Fitting a Nanobody to a Sulfur Carrier Protein

A surface of small side chains, exposed backbone and scattered acids poses a chemical problem: a binder must cover its nonpolar patches while replacing the hydrogen bonds that its polar groups make with water. The site considered here, on the molybdopterin synthase sulfur carrier subunit from Actinomycetota, is such a surface. All structures and binding effects below are computed predictions, and experiments might show something different.

The target sequence is: MATVLFFAQAREAAGTGMLTSEGSTIAEVMDDLCSRLGTGFAEVAATSRVWRNGEPAGGDDPVGRTDEVAVLPPVSGG

The starting binder, a nanobody of 123 residues, is: EVQLLESGGGEVQPGGSLRLSCAASGFTLSLAEMSWYRQAPGKQREWVSTILRPGFTLYAESVKGRFTISRDNAKNTLYLQMSSLRAEDTAVYYCATSNRYGNIRDPEIYDYWGQGTLVTVKP

Predicted structure:
Amino acid sequence: MATVLFFAQAREAAGTGMLTSEGSTIAEVMDDLCSRLGTGFAEVAATSRVWRNGEPAGGDDPVGRTDEVAVLPPVSGG
Amino acid sequence: EVQLLESGGGEVQPGGSLRLSCAASGFTLSLAEMSWYRQAPGKQREWVSTILRPGFTLYAESVKGRFTISRDNAKNTLYLQMSSLRAEDTAVYYCATSNRYGNIRDPEIYDYWGQGTLVTVKP
């Protein structure tokens, strides 16, 4: 399972700063989180960047047990 | 190759309804995030609605309650049901998709766009 970190509005919408996911790609991780956390989180996630291990990620990028996925919403004013 | 083809635009009176379609080929629509955008004459492209892979639907405030995004997986087609149309809804409507994660309201994240279909709401 990979570690998922939530920042700013994503942390507020998730209700926590961290969860784990068994998804094997970024898309599967995000689908898992949206299903577990519901519409409020999905709305924030939809406007967020997603990084894997500190670098921008695409949906097909693989995710393993030692990876960190970050959900980074835009800052205010954007 | 990914292709998107919009249809269903036309002229309508204020308060009227239209349903737009976006036929997708080259990928499975239900496995992608799909968005509708619109562009009025002289304006920048504006986000309208998105359907996420798990099926959550999101709407711009200006259309919330009047527009409904949906998909038909058997037909590989995205829809936008528009109701209570107003003059400000007049625009060319586009469907778009991307495999990248980023702000769905930022048209720069979308790699594939349809050609657009015109919706005119008469004053």

Residues are numbered sequentially along each chain, not by an antibody scheme. The nanobody's CDR2 loop lies against the target's helices, while CDR3 reaches the region around target A46, V50 and G59. Each mutant is made from the best design so far.

The first mutant combines R53N, G102H and N103S. Binder R53 rests against target A27 and forms a salt bridge with D31, binder G102 grazes target residues A46 to R49, and binder N103 contacts target T47. The mutations yield a binder predicted to grip the target far less firmly than the starting design. No reliable bound arrangement emerges, so lost charge pairing cannot be distinguished from crowding at the former glycine.

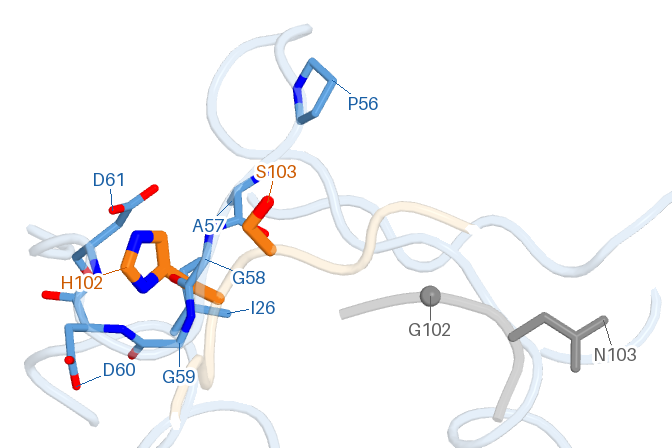
N103S and G102H are overlaid on the starting pose, with old side chains in gray, new ones in orange, and target residues, including I26, G59 and D60, in blue. Dashes in these pictures mark polar contacts in a single prediction; the description keeps to bonds found in a majority of the models.

The next mutant carries R53K, L58I and I104D. Besides the salt-bridging arginine, it alters L58, which lies against target E43, and I104, which meets target A46 through packing and a backbone hydrogen bond. The nanobody is now predicted to bind much less readily. Its contacts are uncertain. Aspartate may suit a nonpolar contact poorly, but the two conservative mutations could also contribute.

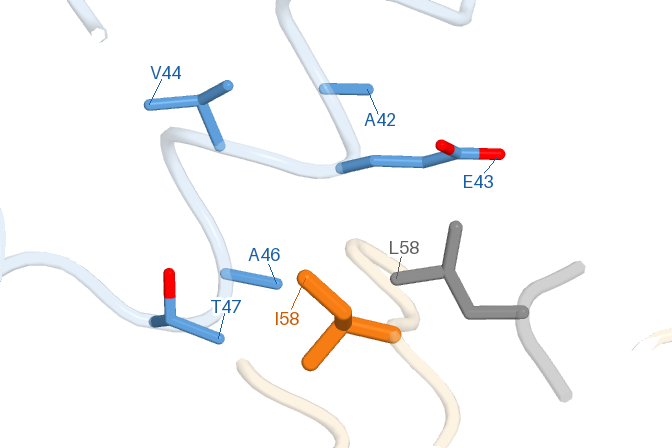
L58I is shown beside target A42, E43 and A46.

P54S, F56N and L58F all fall in CDR2. Binder P54 touches target D31, binder F56 covers target C34, S35, G38, T39 and A42, and binder L58 meets target E43. Together the mutations greatly destabilize the modelled complex, leaving no dependable pose. Loss of the broad ring at position 56 is a plausible cause, although this mutant does not isolate it.

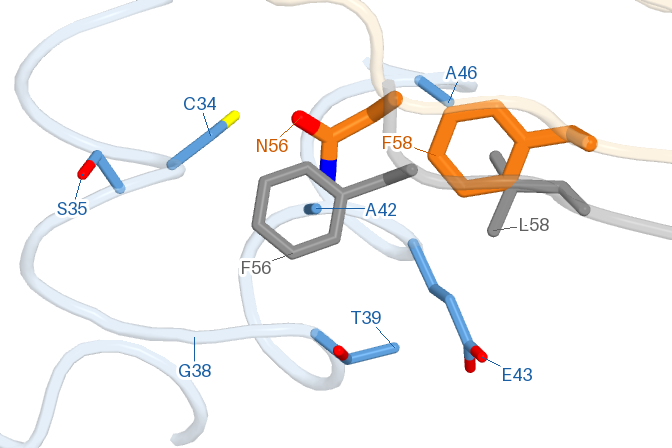
F56N and L58F appear with target C34, G38, T39, A42 and E43.

R53H alone replaces the arginine that contacts target A27 and D31. The resulting binder is expected to hold the target far less firmly. No new contacts can be assigned, but histidine is shorter and mostly uncharged, so in this design it may give up the salt bridge without gaining anything in return.

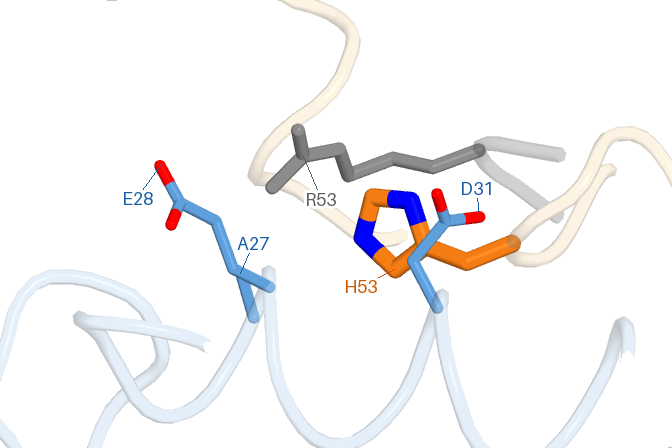
R53H is shown near target A27, E28 and D31.

N103S shortens the CDR3 side chain that rests on target T47. The nanobody is predicted to bind less readily, though the loss is milder than those before it. Its placement is uncertain; serine may simply preserve less of the asparagine's contact.

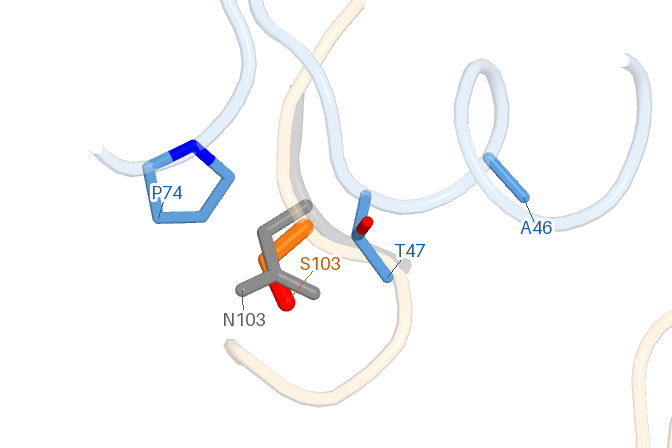
N103S appears with target A46, T47 and P74.

F56R puts arginine in place of the ring that spans the target from C34 to A42. The computed outcome is a strongly destabilized complex with no well-defined geometry. A flexible, charged side chain is probably a poor cover for this patch of small, uncharged residues.

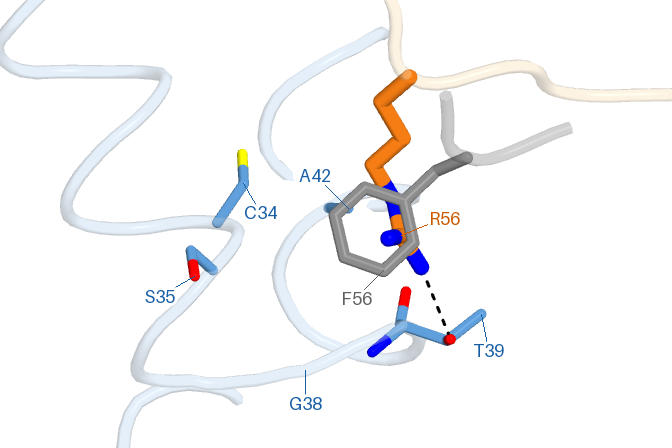
F56R is shown with target C34, S35, G38, T39 and A42.

Y101I and N103Y change CDR3 together. Binder Y101 sits among target I26, A27, M30, V50 and G59, while binder N103 touches target T47. The pair yields a far weaker predicted grip, and the binder cannot be placed reliably. Isoleucine may fail to fill the tyrosine's nonpolar site, or the new ring at position 103 may be too bulky.

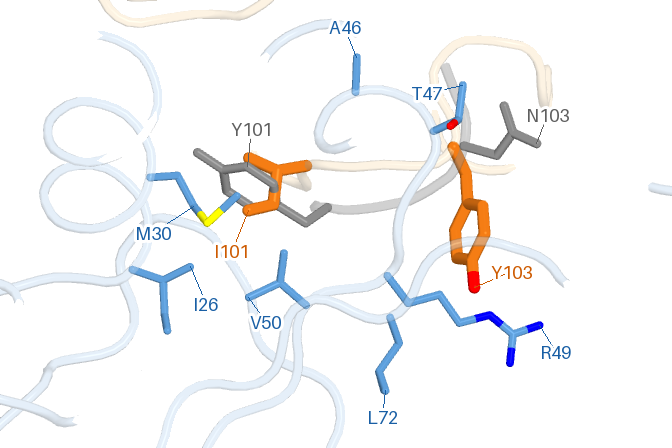
Y101I and N103Y are overlaid on the starting pose near target I26, M30, T47 and V50.

I104T alters the CDR3 residue that packs against target A46 and hydrogen bonds to its backbone. The nanobody is now expected to bind much less readily. There is no trustworthy pose to inspect, but threonine could make the same backbone bond, which suggests that isoleucine's larger nonpolar side chain matters.

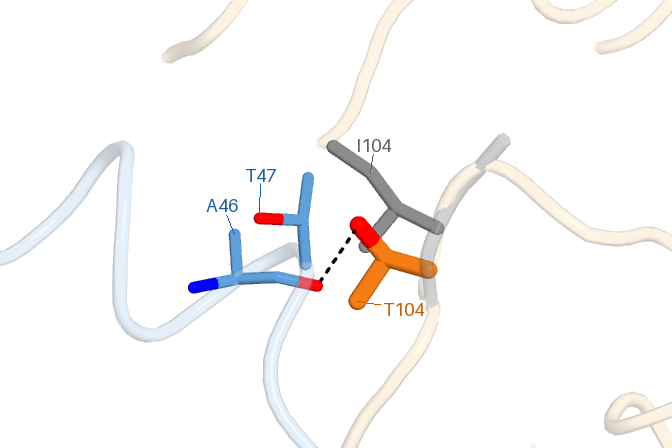
I104T appears beside target A46 and T47.

P54A, F56Y and L58F replace the CDR2 residues that touch, respectively, target D31, the patch from C34 to A42, and E43. The combination stabilizes the predicted complex, and all three mutations are carried forward. Binder A54 only brushes target D31 and C34. Binder Y56 retains most of the old ring's packing and adds a hydrogen bond to the backbone of target C34, while binder F58 spreads across target A42, E43 and A46. The added bond and wider coverage probably help, though their shares are unknown. L58F also appeared in the unfavorable mutant with P54S and F56N, so the difference between these outcomes lies at positions 54 and 56.

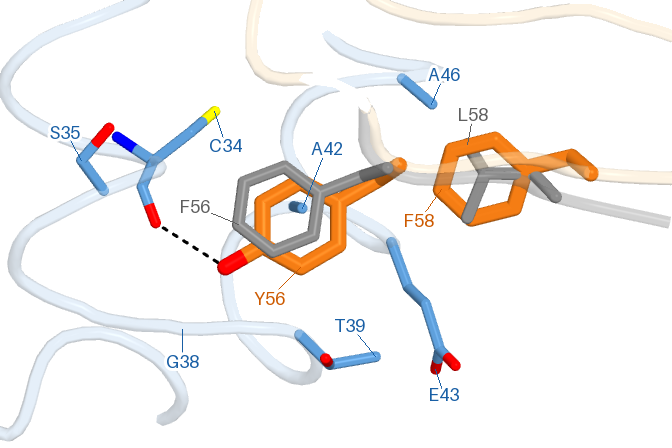
F56Y and L58F are shown with target C34, T39, A42, E43 and A46.

The next mutant pairs L52F with N103E. Binder L52, in CDR2, scarcely reaches target A42, and binder N103 rests on target T47. This binder is predicted to grip more firmly than the best design so far, and both mutations are kept. Binder F52 now lies against target C34, A42, A45 and A46, whereas binder E103 only skims target A46 and T47. The ring filling spare space is the likelier explanation, but neither mutation is tested alone.

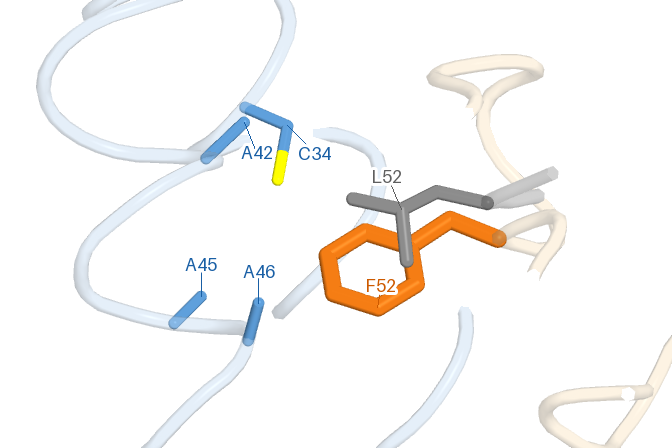
L52F appears among target C34, A42, A45 and A46.

Y101A removes the ring that now contacts target I26, M30 and V50. The nanobody is predicted to bind far less readily and has no clear bound position. A methyl group presumably leaves this hydrophobic cluster uncovered, consistent with the earlier loss when Y101I accompanied N103Y.

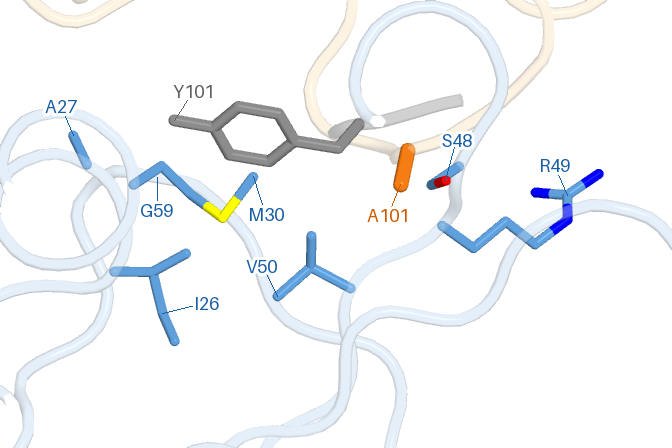
Y101A is overlaid on the earlier design's pose near target I26, M30 and V50.

L31M and Y56L come together. Binder L31, in CDR1, has no persistent target contact, while binder Y56 covers target C34, G38, T39 and A42 and bonds to the C34 backbone. The pair greatly destabilizes the modelled complex, leaving its contacts unresolved. Leucine lacks both the ring and the hydroxyl, making Y56L the stronger suspect, although L31M cannot be excluded.

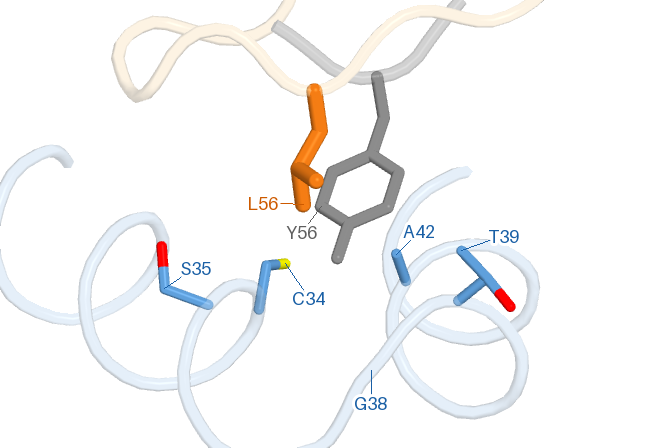
Y56L is shown with target C34, G38, T39 and A42.

N99Q lengthens a CDR3 residue that lies against target G58 and hydrogen bonds with G59 and D60. It yields a binder with a much weaker computed grip and no reliable pose. Glutamine offers the same amide one methylene farther out, so these hydrogen bonds probably depend on precise reach.

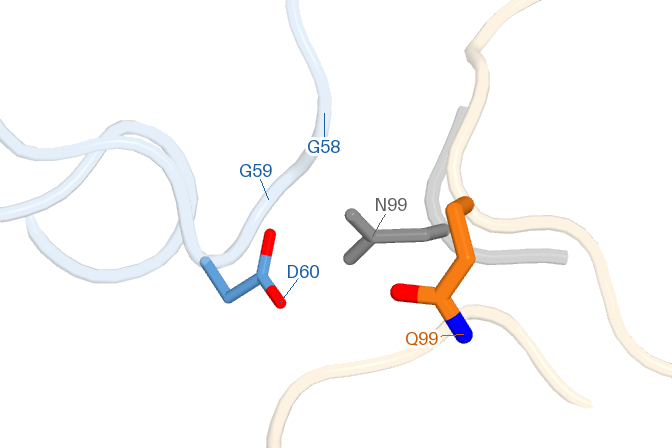
N99Q is overlaid on the earlier design's pose beside target G58, G59 and D60.

Another mutant combines A54V, Y101D and G102N. In the best design so far, A54 touches target D31 and bonds to it through the binder backbone, Y101 covers target I26, M30 and V50, and G102 shares a backbone hydrogen bond with target S48. The mutant is expected to bind much less readily. Its contacts cannot be established. A carboxylate in the hydrophobic cluster is likely costly, and the larger residues at positions 54 and 102 may disturb close backbone approaches.

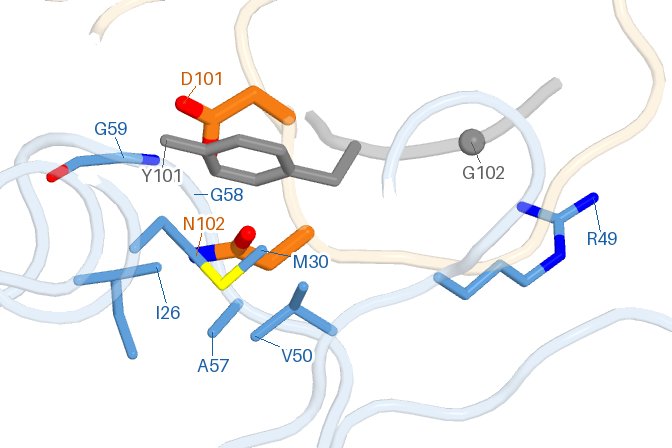
Y101D and G102N are overlaid on the earlier design's pose near target I26, M30, R49 and V50.

R53H is now made in the current background, where the arginine still packs against target D31 and forms a salt bridge with it. The mutation strongly stabilizes the predicted complex and is carried forward. Binder H53 hydrogen bonds to target D31 and nestles against A27, M30, D31 and C34. Nearby, binder A54 shifts its packing from target D31 to C34 and S35, and binder Y56 gains a hydrogen bond to the backbone of target T39.

The same mutation was very unfavorable in the starting design, so its effect depends on the five mutations adopted since. Perhaps the remodelled CDR2 lets a compact ring settle against the helix, but which of those mutations permit this is unresolved.

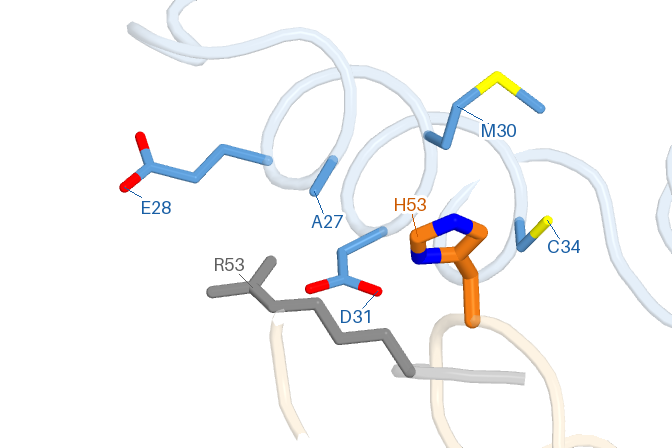
R53H is shown with target A27, M30, D31 and C34.

L31F enlarges a CDR1 side chain that now lightly brushes target A27, G59 and D60. This binder is predicted to grip about as firmly as the best design so far, and the mutation is not kept. The ring does pack against target A27, E28 and D31, but these added contacts bring no evident benefit, for reasons the structure does not reveal.

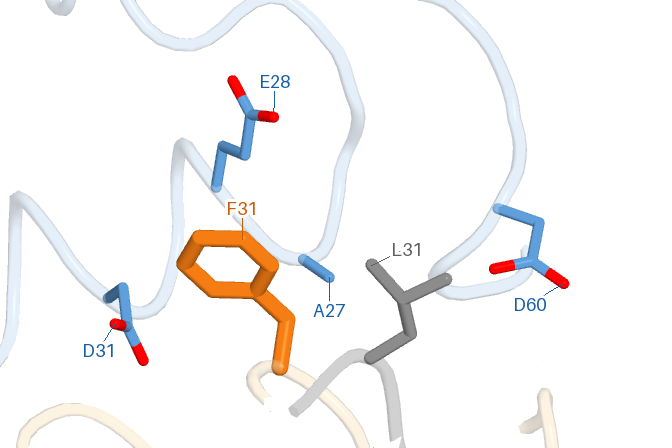
L31F appears with target A27, E28, D31 and D60.

L31V and E103L alter that same CDR1 leucine and the glutamate that skims target A46 and T47. The nanobody is predicted to bind far less readily and has no dependable pose. Such light original contacts do not explain so large a loss; an effect on loop shape or solvation is possible.

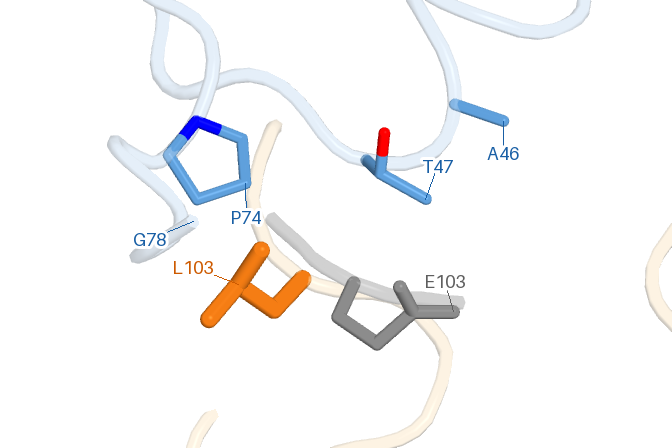
E103L is shown near target A46, T47, P74 and G78.

The best design overall carries L52F, R53H, P54A, F56Y, L58F and N103E. It is predicted to bind far better than the starting design, with a confidently modelled interface.

Its sequence is: EVQLLESGGGEVQPGGSLRLSCAASGFTLSLAEMSWYRQAPGKQREWVSTIFHAGYTFYAESVKGRFTISRDNAKNTLYLQMSSLRAEDTAVYYCATSNRYGEIRDPEIYDYWGQGTLVTVKP

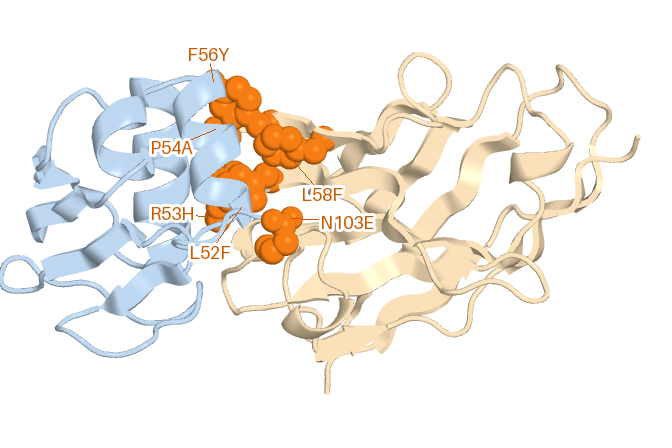
The whole final complex is shown with the target in pale blue, the binder in pale orange, and side chains that differ from the start as orange spheres.

The predictions favor a binder that covers this target's helices with aromatic rings from CDR2. Binder F52 and F58 lie over the alanine-rich stretch around target A46, and binder Y56 combines packing with hydrogen bonds to the target backbone at C34 and T39. In this setting, with a small alanine at position 54, histidine is favored at position 53 to meet target D31, whereas the starting design prefers arginine.

In CDR3, the predictions favor keeping the short amide of N99 beside target G59 and D60, the ring of Y101 against target I26, M30 and V50, and the nonpolar I104 on target A46. Binder G102 supplies a backbone bond to target S48, though its replacements are tested only alongside other mutations. The changes to avoid, by these predictions, are removing the ring at binder position 56 or 101, lengthening the side chain at 99, and making 104 polar.